# A minibinder against a Sphingomonas BLUF domain-containing protein

The target was a BLUF domain-containing protein from Sphingomonas, possibly just one domain of it: MTLKSLTYTSLASLDLTGADVDAILAKARELNALDGITGLLVFNGTRFLQIIEGSPPAIDDLVNRLRRDPRHSAFEIRDEREIEDRMFADWSMELVRVSTDRIDARETVSRQLPDAVPDDVHQRLVTMTENISGNIDMRS

The starting design was a helical minibinder of 89 residues: NIKKIAIKLLKILEILYELLRKKREESDEDDEEIEDLEYDVEHLMRAIVRYLRSKDDDEKLYKSIRRYFRSIYSRAKRYFDFLDELLNQ

A model of the two together, with the target as the first chain:
């Protein structure tokens, strides 16, 4: 059976609170468990980065819903590939909250990624996290 | 004098938007970060205009505007090291 892995970024609506993000995660975990979708959601306070995996029809349907969701904008697919084995098999959806500091955000995501994640995917996720980060310059 | 601050932020974003457009046009290749930043600047500019037109002082929207501005500003400094002087005008 063929699995699809898809990574996207988006800009969170200015109206979203931390509590709103928690509610989004809770709903996503429920629905993803039903649809056989696993993955990781990264949030830095302004932008989302998400990698999802599952059957191609389930992923395609979720993407259609995500594109229409007014809780974010600027939905951009950054990677889409066929995979043989799940990278996030134990996670219906895991949320990683990161600071906007590039170094801290990179370290946090890198530490949380499962060993099953291949090196090239690992590096892309770290790079994408760095690219959406940067609104806290307190380190210099 | 919160609306005065918001007007200042809008003026800075207008300048930043033009700087980002020029940077993108000068590049031989697409830069996803520049494109995202351009979008985020325009999006925030629209939010500020909406805030300024409101009769009510929406403190939550203002705080979100400030948070997003700091994000955009920090990201933009990678490309334009003179931004700190713009804020001091």
């Amino acid at each position: 059976m063929t699995l699809k892995s898809l990574t996207y970024t988006s800009l969170a609506s200015l109206d979203l609170t931390g509590a709103d993000v928690d509610a989004i995660l809770a709903k996503a975990r429920e629905l993803n468990a039903l649809d056989g979708i696993t993955g990781l959601l990264v949030f830095n306070g302004t932008r989302f980065l998400q990698i999802i995996e599952g059957s191609p029809p389930a992923i395609d349907d979720l993407v259609n819903r995500l594109r229409r969701d007014p809780r974010h904008s600027a939905f951009e697919i950054r990677d889409e590939r066929e995979i043989e084995d799940r990278m996030f098999a134990d996670w219906s959806m895991e949320l990683v909250r990161v600071s906007t500091d590039r170094i801290d955000a990179r370290e946090t995501v890198s530490r949380q990624l499962p060993d099953a994640v291949p090196d090239d995917v690992h590096q892309r996720l770290v790079t994408m996290t760095e690219n959406i980060s940067g609104n806290i310059d307190m380190r210099s | 004098n919160i609306k005065k601050i918001a007007i200042k932020l809008l003026k800075i974003l207008e300048i930043l938007y033009e700087l980002l457009r020029k940077k993108r046009e000068e590049s031989d290749e697409d830069d996803e970060e520049i494109e995202d930043l351009e979008y985020d600047v325009e999006h925030l500019m629209r939010a500020i205009v909406r805030y300024l037109r409101s009769k009510d002082d929406d403190e939550k929207l203002y705080k979100s505007i400030r948070r997003y501005f700091r994000s955009i500003y920090s990201r933009a400094k990678r490309y334009f090291d003179f931004l700190d002087e713009l804020l001091n005008q």

The site combined a greasy patch, formed by the target's Leu11 and Leu14, with the positive charges of Arg47, Arg78 and Arg102. Around them lay loops carrying Gly45, Thr46, Ser73, Ala74 and Gly134. The binder met this surface with its second and third helices.

Every structure and outcome here came from a prediction model, and nothing was measured in an assay. Each mutant was compared with the parent sequence, meaning the best design up to that point.

## The leucine patch and its surroundings

The first mutant had asparagine in place of His43, a residue on the binder's second helix that lay against the target's Leu11 and Leu14. The model said this edit weakened the interface, and the parent sequence stayed. The mutant could not be placed on the target with confidence, so its contacts were unknown. A small polar amide would probably cover the leucines less well than a flat ring.

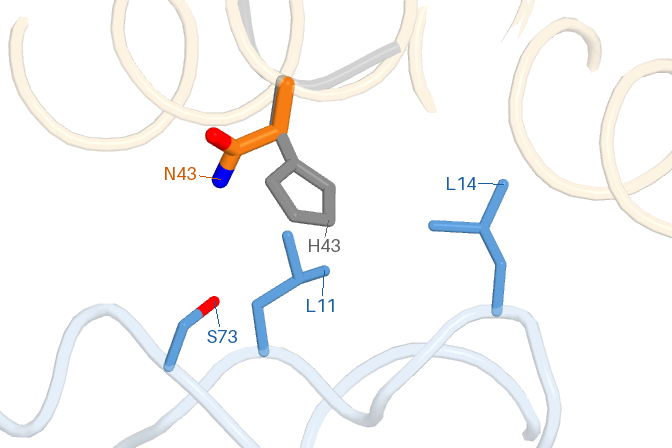
Asparagine in place of His43, laid onto the parent's pose near the target's Leu11, Leu14 and Ser73, with the old side chain gray, the new one orange and target residues blue. In every panel, a dashed line is a polar contact in that particular model; the text follows the consensus of the predictions, so the two can differ.

Further back along that helix, asparagine went in place of Glu33, which only grazed the target's Arg102 and Asn131. Against the parent sequence, this mutant was predicted to be the stronger binder, and it became the new parent. Asn33 rested on the target's Asn131 and hydrogen-bonded to it. Elsewhere, the binder's Arg78 gained a hydrogen bond to the backbone of target Glu130, while its Ser74 left Gly134. Amides can both donate and accept hydrogen bonds, which may have made the two asparagines good partners.

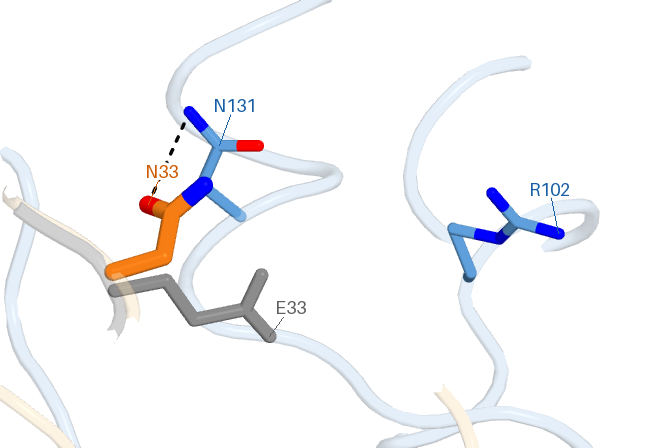
Asparagine in place of Glu33, near the target's Arg102 and Asn131.

Next came threonine in place of Tyr39, also on the second helix. The tyrosine leaned on the target's Leu11 and Ala74 and hydrogen-bonded to Ser73. In the computed comparison, this looked like a large downgrade, and it was dropped. No reliable pose emerged. Threonine keeps a hydroxyl, but probably lacked the reach and surface that the ring supplied.

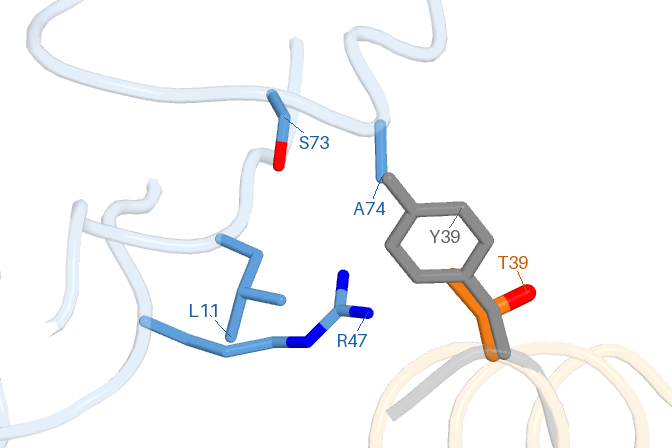
Threonine in place of Tyr39, near the target's Leu11, Arg47, Ser73 and Ala74.

On the third helix, proline was tried in place of Leu61, which just brushed the target's Leu14. The prediction was that this weakened binding, so the leucine stayed. The model settled on no convincing pose. Proline lacks the backbone NH that helical hydrogen bonding uses, so the cost may have come from disturbing the helix more than from losing a faint contact.

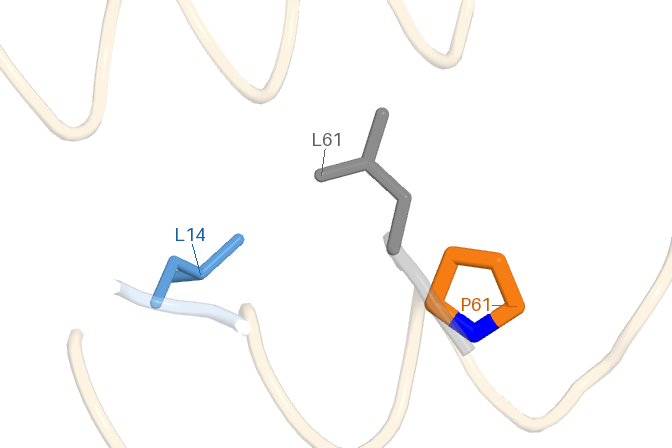
Proline in place of Leu61, near the target's Leu14.

Another mutant carried tyrosine in place of His43, which in the current parent sequence sat against the target's Leu11. With this edit, the binder was expected to hold the target far more tightly, and the mutant became the parent. Tyr43 covered both Leu11 and Leu14 and hydrogen-bonded to the Leu14 backbone, while the binder's Ser74 returned to Gly134. Tyrosine probably suited the spot because it offers a broad ring to greasy side chains and a hydroxyl to the backbone beside them.

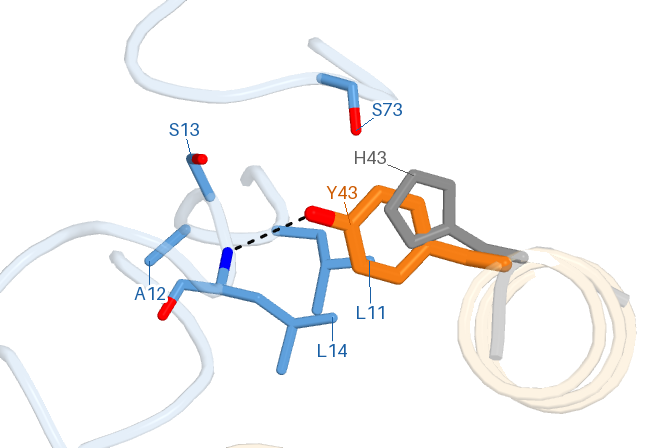
Tyrosine in place of His43, near the target's Leu11 to Leu14 stretch and Ser73.

Threonine in place of Tyr39 was then tried on this new parent, where the tyrosine still touched the target's Leu11 and Ala74 and bonded to Ser73. The model said the interface became much weaker, and the edit was discarded. This time a pose was available: Thr39 scarcely reached Ala74 and had lost Leu11 and Ser73. That supported the idea that threonine was too short.

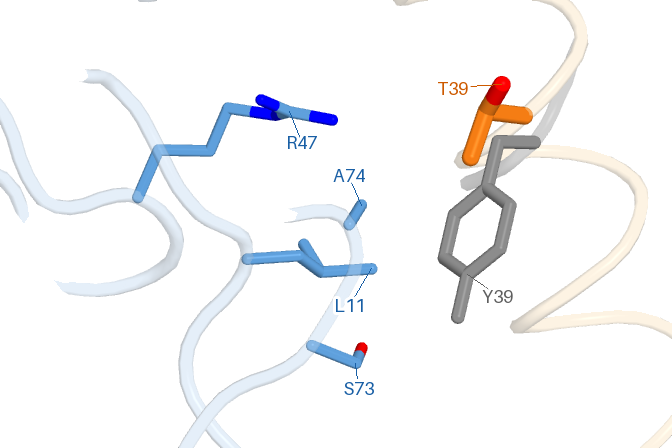
Threonine in place of Tyr39 in the Tyr43 background, near the target's Leu11, Arg47, Ser73 and Ala74.

## The arginine pair and the neighboring loops

Glutamate was put in place of Asp36, a second-helix residue that rested on the target's Arg47 and formed a salt bridge with its Arg78. Relative to the parent sequence, this was probably a much weaker binder, and it was not kept. Yet Glu36 retained those contacts, and added a salt bridge to Arg47 and a hydrogen bond to Thr9. The contacts did not explain the result, a reminder that a better-connected side chain need not make a better design.

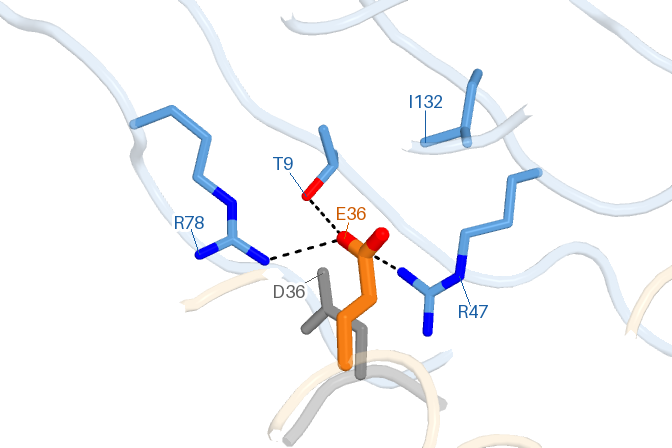
Glutamate in place of Asp36, near the target's Thr9, Arg47, Arg78 and Ile132.

One helical turn along, leucine went in place of Tyr39, with its contacts to the target's Leu11, Ala74 and Ser73. By computation, this looked like a steep step down, and the tyrosine stayed. Leu39 made no lasting contact with the target. Hydrophobicity alone was apparently insufficient, since leucine is shorter than tyrosine and its side chain cannot hydrogen-bond.

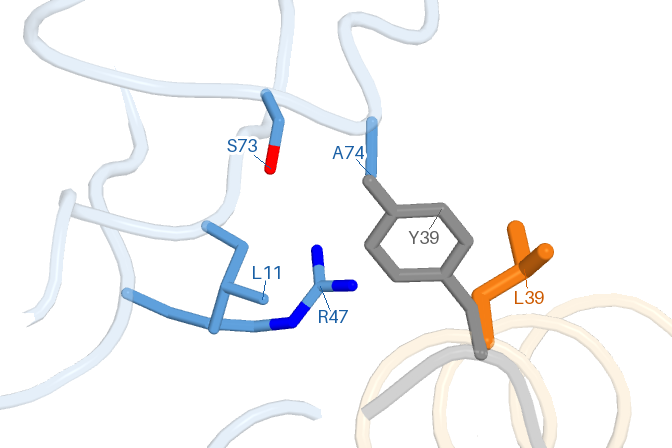
Leucine in place of Tyr39, near the target's Leu11, Arg47, Ser73 and Ala74.

The next edit was phenylalanine in place of Leu44, on the second helix, where the leucine made only glancing contact with the target's Leu14. The expectation from the model was weaker binding, and the parent sequence stood. Phe44 did settle against Leu14. The binder's Arg67 also gained contact with Gly45 and a hydrogen bond to the Leu16 backbone, and its Arg75 met Gly134. However, Tyr39 lost its hydrogen bond to target Ser73, and Tyr68 lost its bond to the Ser13 backbone. The bulkier ring may have nudged these tyrosines out of their preferred positions.

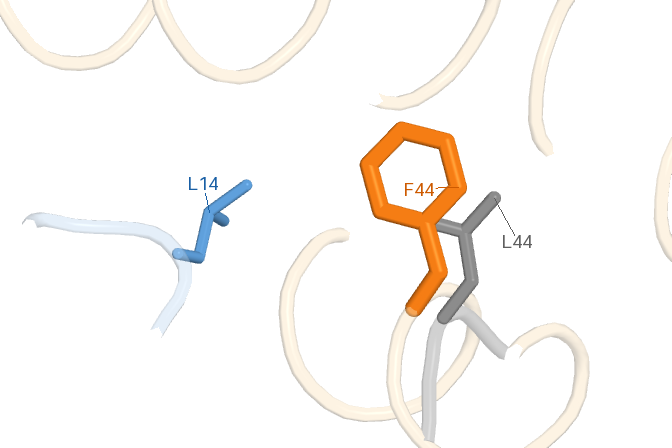
Phenylalanine in place of Leu44, near the target's Leu14.

Methionine then went in place of Tyr68. From the third helix, this tyrosine lay against the target's Leu11, Leu14 and Thr46 and hydrogen-bonded to the backbone of Ala12 and Ser13. The mutant was predicted to grip the target less tightly and was set aside. Met68 kept the leucines but lost Thr46 and the backbone bonds, and the binder's Ser71 also let go of Thr46. Methionine seemed to reproduce the greasy part of tyrosine's role without the polar part.

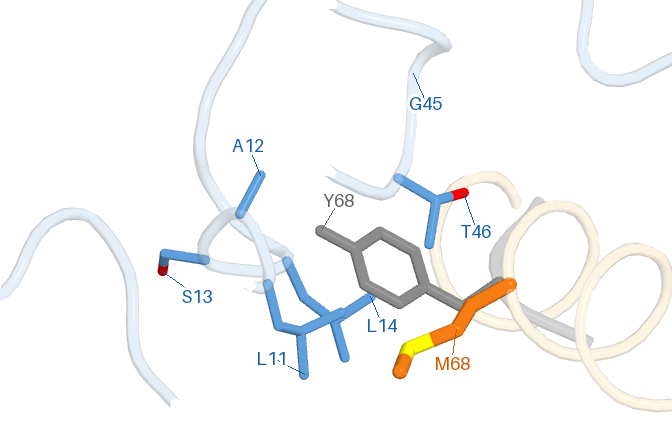
Methionine in place of Tyr68, near the target's Leu11 to Leu14 stretch, Gly45 and Thr46.

Back on the second helix, phenylalanine was tried in place of Asp40, which touched the target's Leu11 and formed a salt bridge with Arg47. The model said this greatly weakened the interface, and the aspartate stayed. No trustworthy pose was found. The edit removed a countercharge for Arg47 and put a large ring where a small side chain had been, and either change could have been responsible.

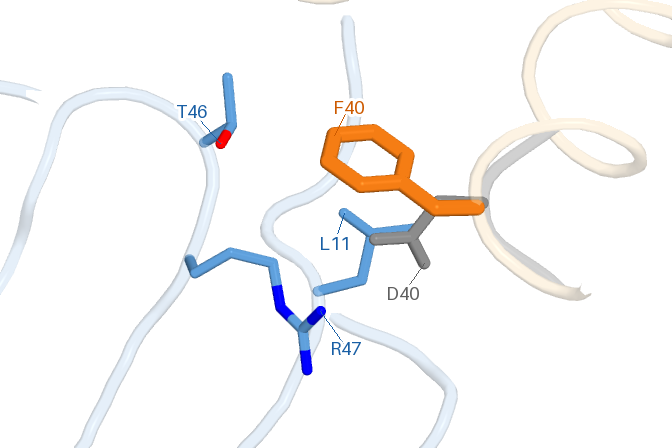
Phenylalanine in place of Asp40, near the target's Leu11, Thr46 and Arg47.

## Along the third helix and across to Tyr39

Isoleucine went in place of Ser64, which nestled against the target's Leu14 and hydrogen-bonded to its backbone. Compared with the parent sequence, this mutant was probably by far the weaker binder, and it was dropped. Its position on the target was uncertain. Isoleucine might seem a natural neighbor for leucine, but it has no hydroxyl, and its branched side chain may have been too large for the gap.

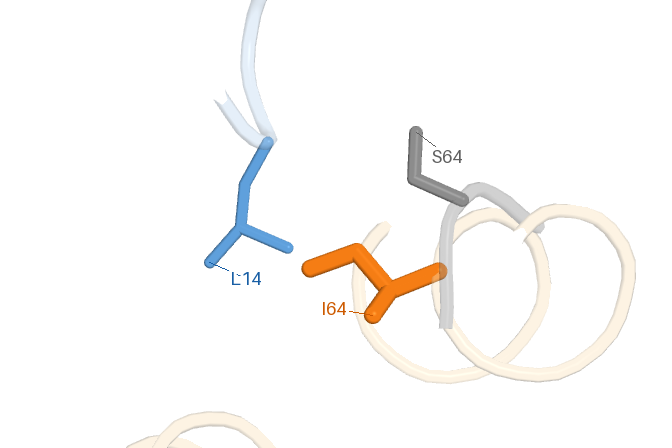
Isoleucine in place of Ser64, near the target's Leu14.

Two turns further on, asparagine was put in place of Ser71, which touched and hydrogen-bonded to the target's Thr46. In the computed comparison, this looked like an upgrade, and it became the parent sequence. Asn71 stayed against Thr46 but made its hydrogen bond to the backbone of Ile132. The longer side chain probably helped by bridging two separate parts of the target.

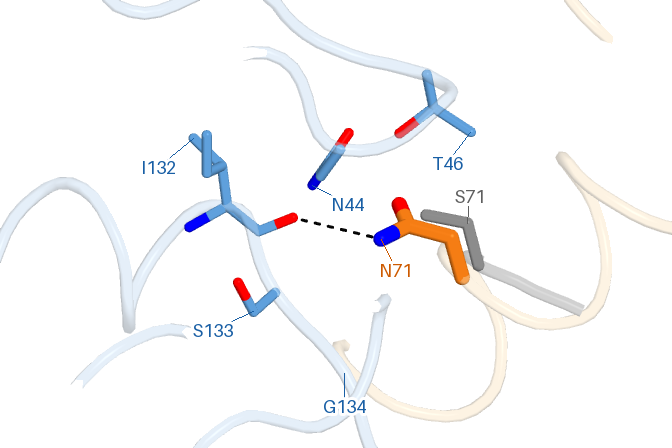
Asparagine in place of Ser71, near the target's Asn44, Thr46, Ile132, Ser133 and Gly134.

The following mutant had methionine in place of Tyr39, which now lay against the target's Leu11, Ser73 and Ala74 and still hydrogen-bonded to Ser73. The prediction was that binding weakened sharply, so the edit was rejected. Met39 reached only Ala74. The binder's Leu44 gained contact with Leu14, while Asp36 no longer rested on Arg47. Together with threonine and leucine, this suggested that the position depended on tyrosine's rigid ring, its far-reaching hydroxyl, or both.

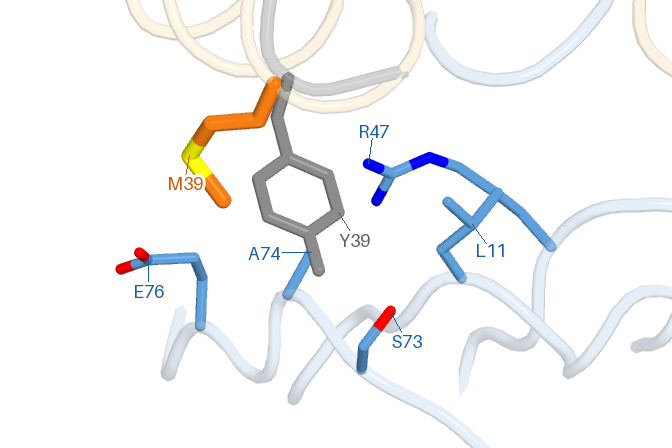
Methionine in place of Tyr39, near the target's Leu11, Arg47, Ser73, Ala74 and Glu76.

## The outer helices and the interface helices

On the binder's first helix, methionine went in place of Leu9, which had no persistent contact with the target. The mutant was expected to bind about as before, and the parent sequence was retained. Met9 stayed clear of the target too. Exchanging similar hydrophobic residues away from the site probably gave the interface little reason to change.

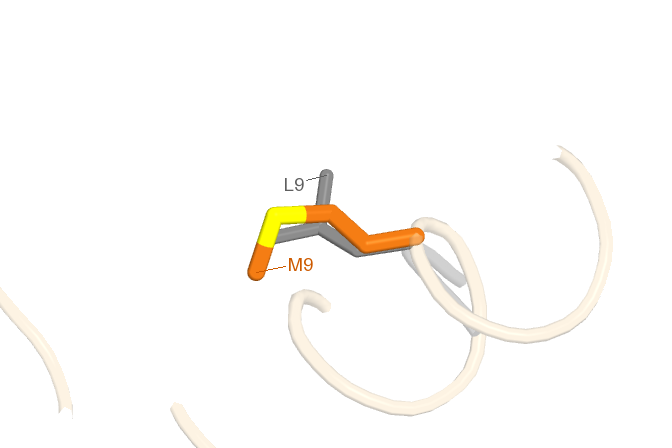
Methionine in place of Leu9, with no target residue close enough to draw.

On the fourth helix, alanine was tried in place of Leu83, which also lay out of steady contact. The model said the interface was about as strong as before, and the edit was not carried forward. Ala83 did not engage the target either. The binder's Arg70 picked up a contact with target Met138, evidently to little effect.

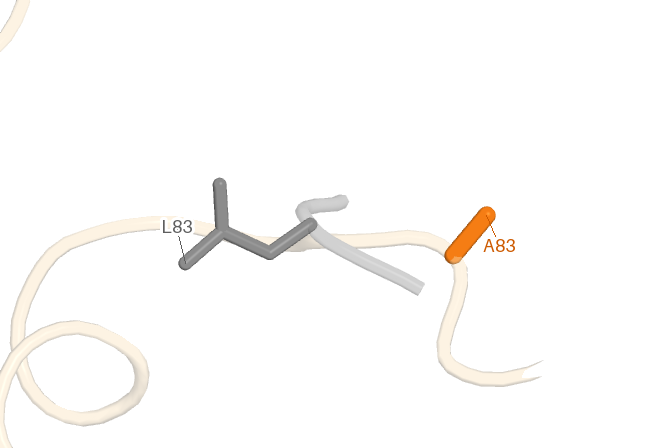
Alanine in place of Leu83, with the old binder laid onto the new pose and no target residue close enough to draw.

Leucine then went in place of Lys77, a third-helix residue with no regular partner on the target. Against the parent sequence, this was probably about an equally good binder, so the parent stayed. Leu77 found no partner either, and the binder's Arg78 lost a hydrogen bond to the backbone of target Asn131. Neither that bond nor the lysine's charge seemed essential.

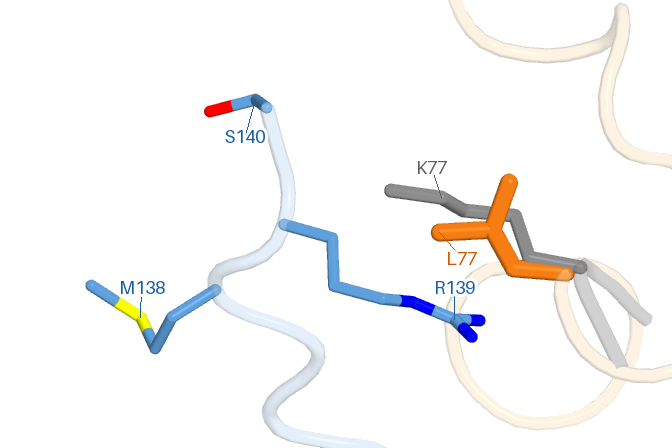
Leucine in place of Lys77, near the target's Met138, Arg139 and Ser140.

On the second helix, glutamine was put in place of Tyr43, which covered the target's Leu11 and Leu14 and bonded to the Leu14 backbone. By computation, this looked like a major downgrade, and the tyrosine stayed. Gln43 touched only Leu11, and the binder shifted on the target. Its Leu61 left Leu14, and its Ser74 lost a hydrogen bond to the Asn135 backbone. Both amides tried here fared worse than the rings they replaced, suggesting that an aromatic surface helped seat the binder.

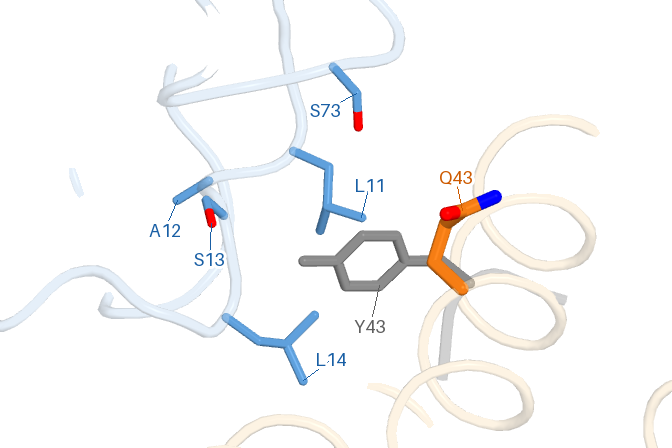
Glutamine in place of Tyr43, near the target's Leu11 to Leu14 stretch and Ser73.

## What the target wanted

The best design carried asparagine in place of Glu33, tyrosine in place of His43 and asparagine in place of Ser71. It had a confidently modelled interface and was predicted to bind far better than the starting design.

Its sequence was: NIKKIAIKLLKILEILYELLRKKREESDEDDENIEDLEYDVEYLMRAIVRYLRSKDDDEKLYKSIRRYFRNIYSRAKRYFDFLDELLNQ

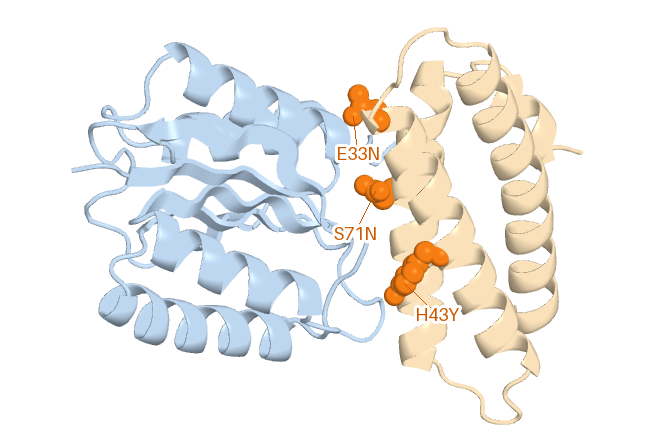
The whole final complex, with the target pale blue, the binder pale orange and the side chains that differ from the start as orange spheres.

Above all, the predictions favored tyrosines at binder positions 39, 43 and 68. Each laid its ring on the target's leucine patch and hydrogen-bonded beside it: Tyr39 to Ser73, Tyr43 to the Leu14 backbone, and Tyr68 to the backbone of Ala12 and Ser13. The binder's small, polar Ser64 added another bond to the Leu14 backbone.

Facing the target's Arg47 and Arg78, the predictions favored short acidic side chains at binder positions 36 and 40, and at 36 even glutamate was a poor substitute. They preferred asparagine at 33 and 71, where it could hydrogen-bond to the target's Asn131 and the Ile132 backbone, respectively. Positions 9, 77 and 83 tolerated the edits tried but offered no gain.

The predictions argued against replacing the interface tyrosines with nonaromatic residues, adding hydrophobic bulk at 40, 44 or 64, and putting proline into the third helix at 61.